# Interface mutations in a minibinder against oligoendopeptidase F

The starting design was an 85-residue minibinder that rested its first and third helices on a mostly helical surface of oligoendopeptidase F from Streptomyces. The target sequence may represent a single domain.

Target: MTDHYDPVLAHIQPAPRELYWDQPYEAALADLRSAVAQVSAALRDTDGTRAERLTRYQQDLNRAQLQLHPDDADAQERAHALSRTVRRPLVDGAA

Starting design: MTYDEFIVEADKLDKDLLERVEFDEISAEQAREEFRKRLSELADQADVPPLERSGFAFNVEAYLRAFEHRLPRALRRQRERRARQ

All structures and binding effects here were computational predictions, plausible but unmeasured.

On binder helix 1, Y3 lay against target V36 and S40, while D4 and D11 formed salt bridges with target R44 and R33, respectively. Helix 3 ran from target L43 and T55, past N62 and L66, to the acidic D22 and E26. Each design was built from and compared with the reference, the best design so far.

## E52K + E61Q

In silico, E52K + E61Q sharply lowered predicted affinity. Binder E52 had hydrogen-bonded to target S40 and touched L43, and E61 had rested on target L66. The mutant could not be placed reliably. A lysine near target R44 may have been repelled, but neither mutation was tested alone.

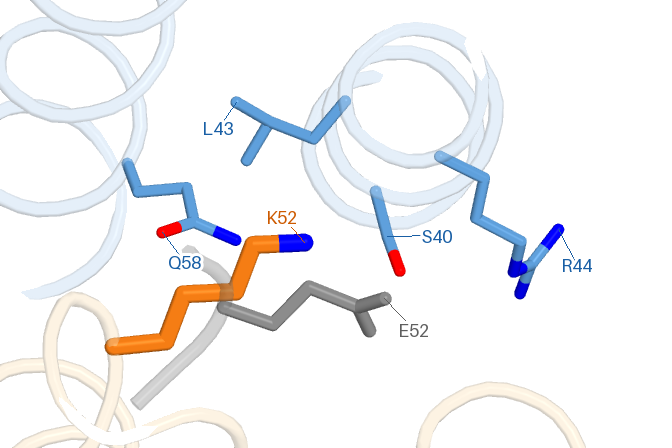
E52K laid onto the reference pose, with the old side chain gray, the new one orange and target S40, L43, R44 and Q58 blue. Dashes in these pictures mark polar contacts in a single prediction; only those that persist from model to model count as bonds in the text.

## R65W + R73Y

R65W + R73Y was assessed, and the binder was predicted to fall far below the reference. Binder R65 had hydrogen-bonded to the backbone of target L66, and R73 had paired with target D22 and E26. No dependable pose emerged, perhaps because bulky rings fitted poorly where flexible chains had been.

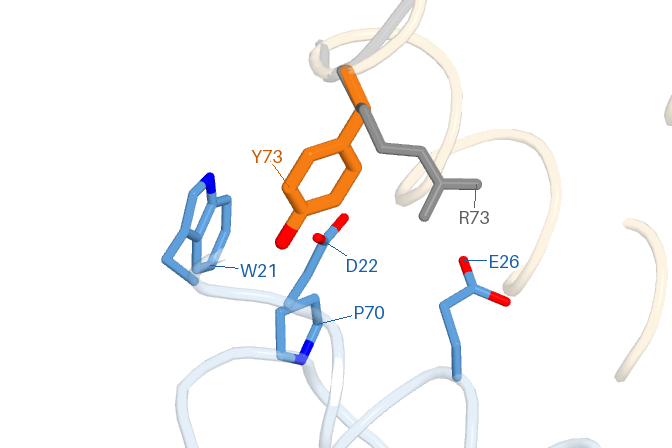
R73Y laid onto the reference pose, near target W21, D22, E26 and P70.

## L51V + S54A + A62L

L51V + S54A + A62L likely disfavored complex formation. Binder position 51 traded a backbone hydrogen bond to target T55 for packing against L43, and position 54 lost a faint contact with target Q59. Binder A62 had sat against target Q65 and L66, whereas leucine met L32, R33 and Q65 in a shifted pose. Its extra bulk may have displaced the helix.

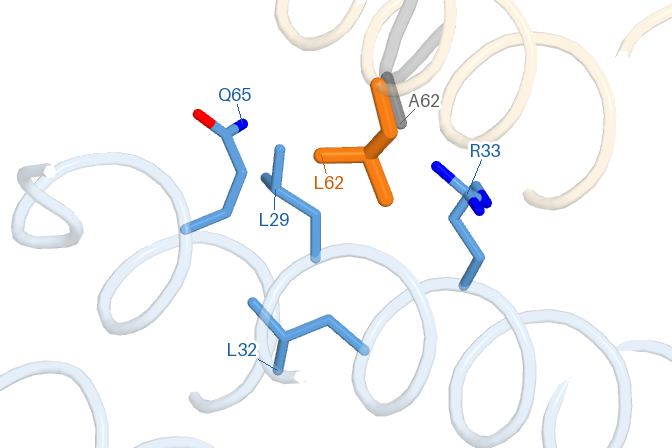
A62L among target L29, L32, R33 and Q65, with the old binder laid onto the new pose.

## D11K + N59M

With D11K + N59M, binding was expected to be much poorer. Binder D11 had paired with target R33, while N59 had only grazed target N62 and Q65. No reliable complex was obtained. Lysine facing arginine plausibly replaced attraction with repulsion, although the methionine could also have contributed.

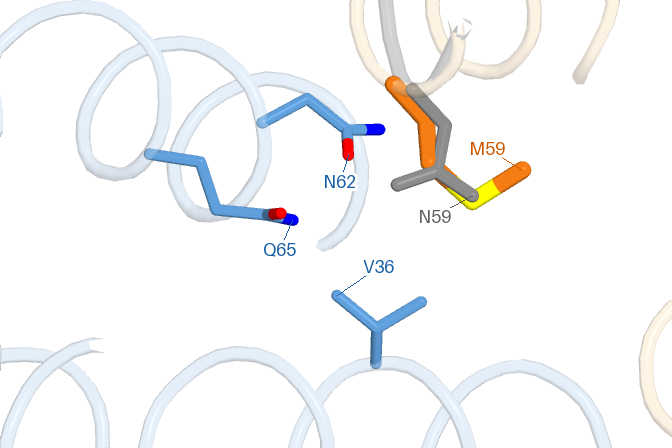
N59M laid onto the reference pose, beside target V36, N62 and Q65.

## G55N

In silico, G55N raised predicted affinity, and this design became the reference. The glycine, on binder helix 3, had offered only a backbone hydrogen bond to target N62. Asparagine kept it, added hydrogen bonds to target Q58 and the T55 backbone, and packed against Q58 and Q59. The amide apparently filled an unused polar site, outweighing the lost contact between binder E61 and target L66.

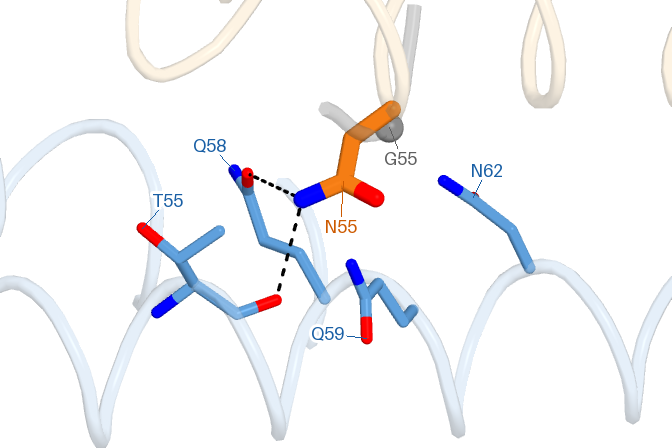
G55N with target T55, Q58, Q59 and N62.

## R70A + R73K

On assessment, R70A + R73K was predicted to underperform the reference by a wide margin. Binder R70 had formed a salt bridge with target E26, but alanine made no lasting contact. K73 kept its own bridge to E26 without the arginine's packing against target D22, and the binder moved. Shortening residue 70 may have left this stretch of helix unsupported.

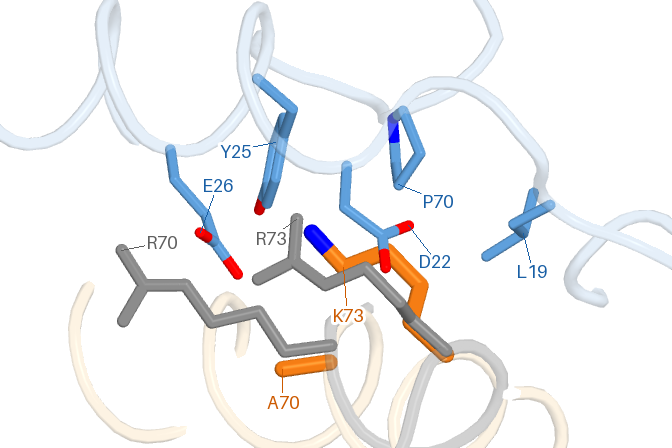
R70A + R73K near target D22, Y25 and E26, with the old binder laid onto the new pose.

## R65K + R73G

R65K + R73G likely favored complex formation strongly, and both mutations joined G55N in the reference. Binder K65 preserved the arginine's contacts with target L66. G73 gave up the bridge to target E26 and merely brushed W21 and D22. Elsewhere, binder D14 gained a salt bridge with target R33, and A66 and R70 settled against target L29 and E26, respectively. Closer seating of the helices may explain the gain, which could not be assigned to either mutation.

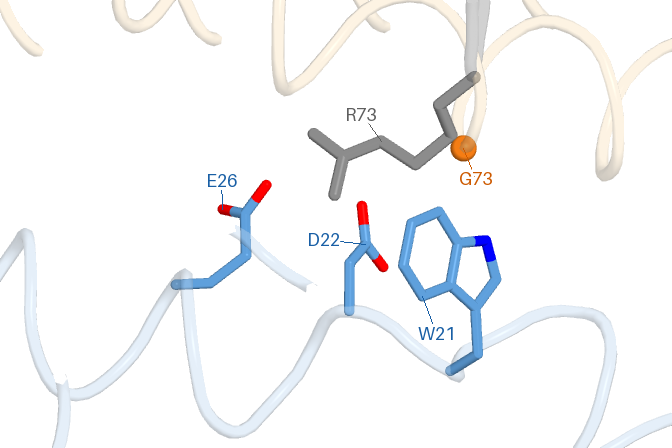
R73G with target W21, D22 and E26.

## N59A

With N59A, predicted binding was much poorer. In this reference, binder N59 hydrogen-bonded to target N62 and Q65, whereas alanine held no steady contact. Binder D4, D14 and E52 also lost interactions with target A37, R33 and S40, respectively. The asparagine seemed to help position both helices.

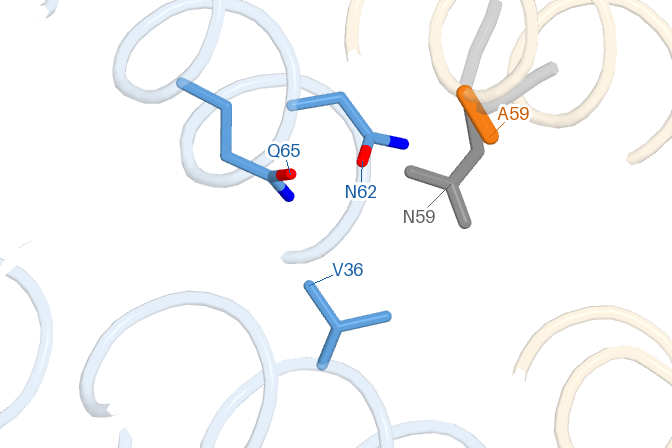
N59A with target V36, N62 and Q65.

## H69Y

In silico, binder H69Y greatly reduced the expected affinity. Both histidine and tyrosine lay against the target's Y25, H69 and P70, though binder R76 lost its contact with target W21. These contacts did not explain so large a drop.

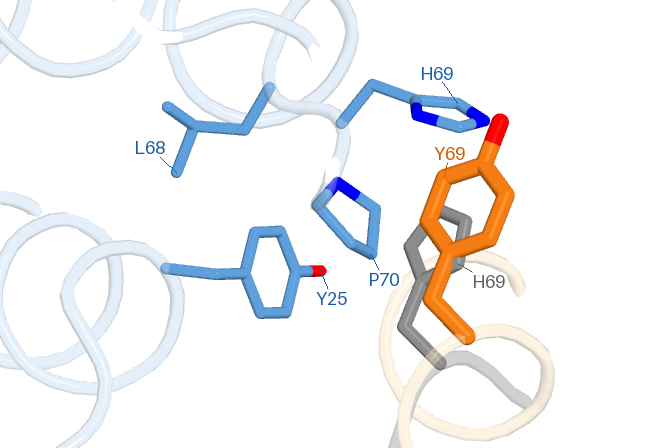
Binder H69Y with target Y25, L68, H69 and P70.

## E80K

E80K was assessed, and the binder was predicted to perform like the reference, which was retained. Either side chain, far along helix 3, leaned on target L19, and binder R76 gained a contact there too. Packing through the side chain's carbon stem would explain why charge mattered little.

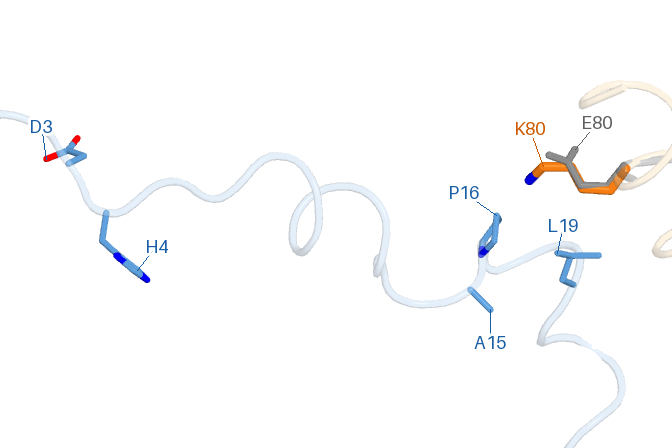
E80K with target A15, P16 and L19.

## D14E + R70L + G73R

D14E + R70L + G73R likely left complex formation about unchanged and was not carried forward. Binder E14 kept the bridge to target R33. L70 replaced a salt bridge with packing across target Y25, E26 and L29, while the restored R73 paired with E26. Binder R76 and R77 lost contact with target W21 and L19, respectively, so gains and losses may have cancelled.

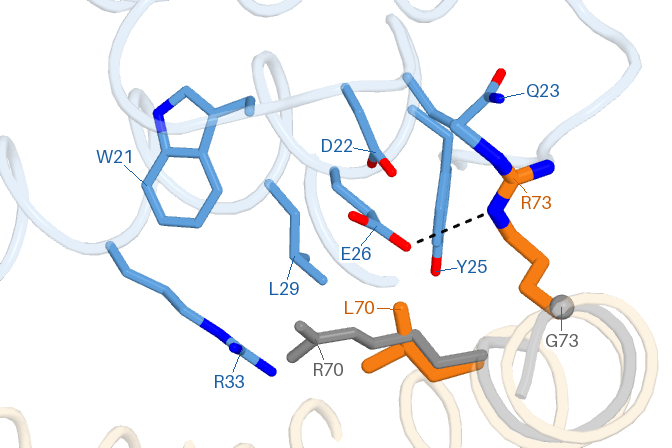
R70L + G73R with target D22, Y25, E26 and L29.

## E52N + E61M

With E52N + E61M, binding was expected to be far weaker. Binder E52 had hydrogen-bonded to target S40 and Q58 and packed against L43, while E61 had scarcely reached target L66. The mutant had no trustworthy placement. Asparagine may have been too short for the site, but an effect of E61M could not be excluded.

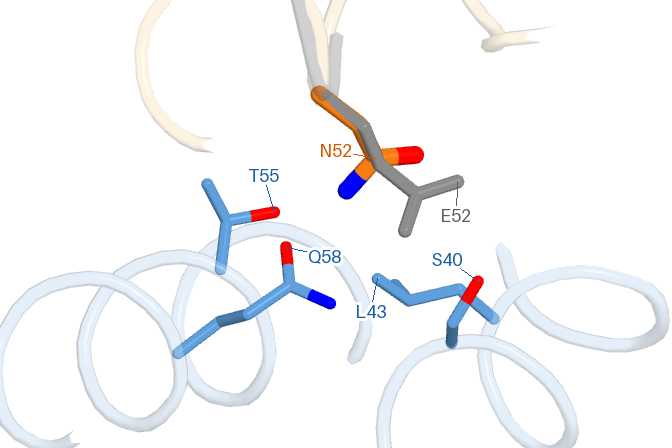
E52N laid onto the reference pose, among target S40, L43, T55 and Q58.

## Y3R + N59L

In silico, Y3R + N59L lowered predicted affinity. Binder R3 hydrogen-bonded to target S40 but lacked the tyrosine's contact with V36. L59 could not reproduce the amide's hydrogen bonds to target N62 and Q65, and binder I7 came away from target V36 and A37. New contacts, including one from binder D4 to target S40, apparently did not compensate.

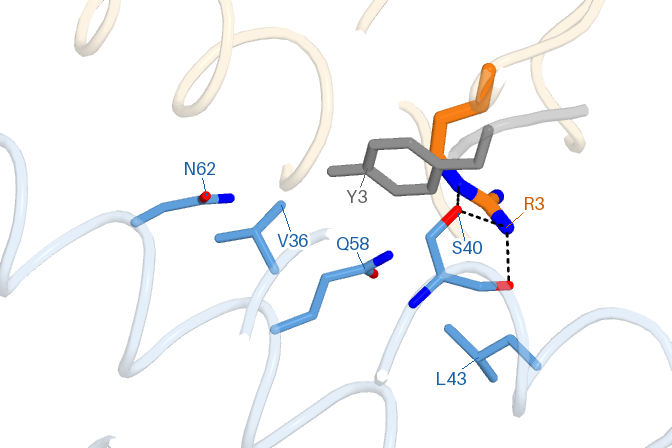
Y3R with target V36, S40, L43, Q58 and N62.

## I7M + N59K

When I7M + N59K was assessed, the binder was predicted to trail the reference badly. Binder I7 had fitted against target V36 and A37, and N59 had bonded to target N62 and Q65. No convincing pose was found. Either longer side chain might have crowded the interface, and burying a lysine's charge would be costly.

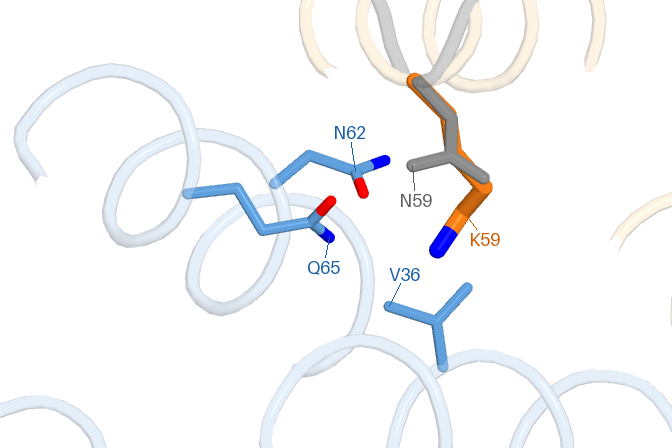
N59K laid onto the reference pose, beside target V36, N62 and Q65.

## F58Y

F58Y likely had little effect on complex formation, and the reference stood. Binder F58 had packed against target N62 and L66, which tyrosine only skimmed. Close aromatic packing therefore seemed dispensable here.

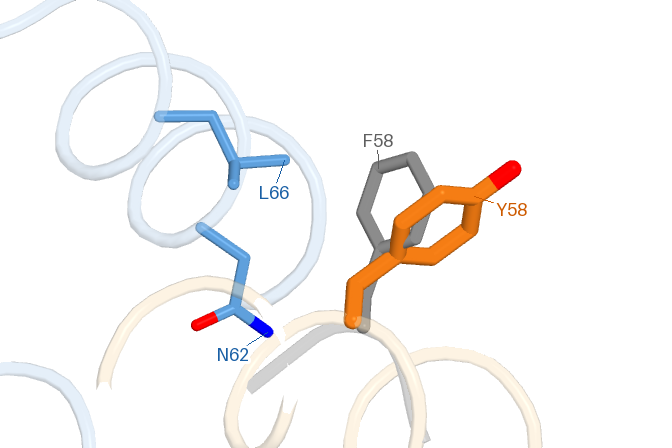
F58Y with target N62 and L66.

## Y63D

With Y63D, binding was predicted to be poorer. Binder Y63 had lain against target R33, and aspartate instead formed a salt bridge with it and a hydrogen bond to target Q65. Although binder Y3 and I7 gained contacts, D14 lost its bridge to target R33 and N59 its bond to target Q65. The aspartate appeared to compete for partners that were already engaged.

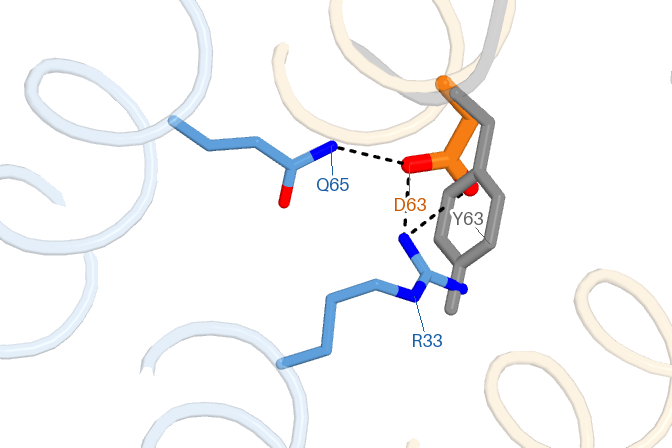
Y63D with target R33 and Q65.

## E52Q + F58M + R70L

In silico, E52Q + F58M + R70L raised predicted affinity, and this design became the reference. Binder Q52 kept its contacts with target L43 and Q58 but released S40. The flexible M58 reached target R63 as well as N62 and L66. L70 spread over target Y25, E26 and L29, giving up a salt bridge but removing a positive charge near target R33. Binder T2 and Y3 gained contacts, while N59, R76 and R77 lost some. R70L had also appeared in a neutral combination, and no mutation could be credited alone.

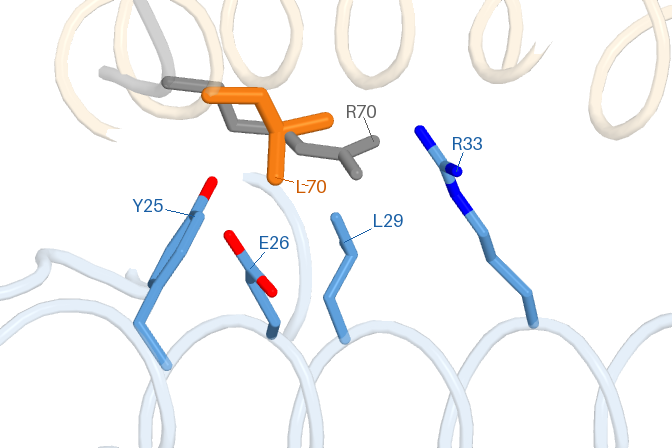
R70L with target Y25, E26, L29 and R33.

## L70V

L70V was assessed, and the binder was predicted to roughly match the reference, so leucine stayed. Valine still touched target Y25 and E26 but fell short of L29, suggesting that this extra reach added little.

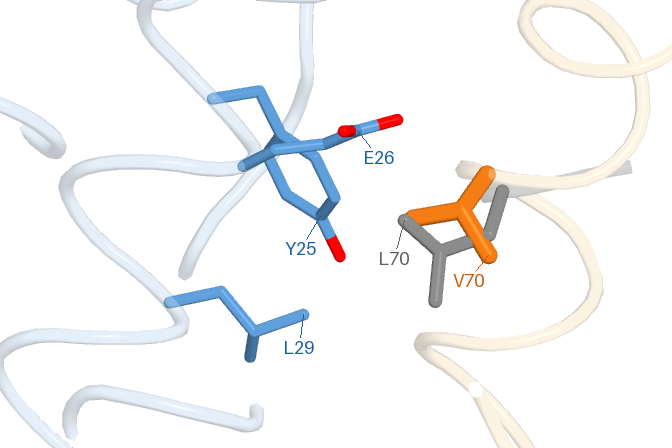
L70V with target Y25, E26 and L29.

## The final design

The best design carried E52Q + G55N + F58M + R65K + R70L + G at position 73 (R73G). It was predicted to bind far better than the start, with a confidently modelled interface.

Final design: MTYDEFIVEADKLDKDLLERVEFDEISAEQAREEFRKRLSELADQADVPPLQRSNFAMNVEAYLKAFEHLLPGALRRQRERRARQ

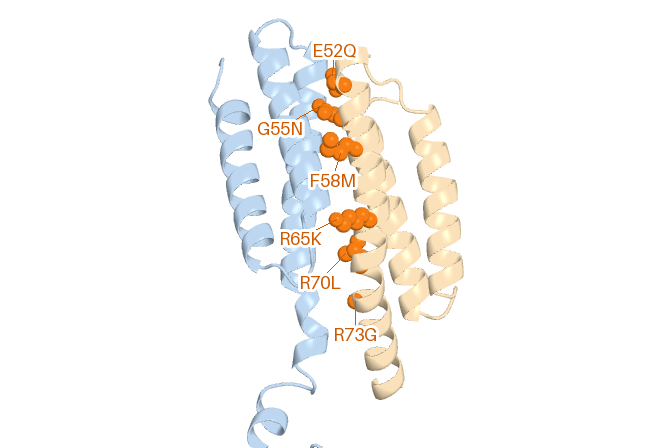
The whole final complex, with the target pale blue, the binder pale orange and side chains that differ from the start as orange spheres.

## What the predictions favored

On binder helix 3, the predictions favored asparagines at 55 and 59, hydrogen-bonding to the target's polar stretch from T55 to Q65. They also preferred histidine to tyrosine at binder 69, and tyrosine to aspartate at 63, against target R33. Single mutations supported each of these choices.

Other preferences rested mainly on contacts and combined mutations. On helix 1, they were acidic residues at 4, 11 and 14 facing target R44 and R33, with Y3 and I7 covering target V36. On helix 3, they were glutamine or glutamate at 52, a small residue at 62, lysine or arginine at 65, and leucine or valine at 70 against target Y25 and E26. Binder positions 58 and 80 were more permissive, and 73 needed no salt bridge.

The predictions argued against replacing binder N59 and, less directly, against lysine at 11 or 52, large rings at 65 and 73, and alanine at 70. They also cautioned against adding a salt bridge that takes its partner from an existing one.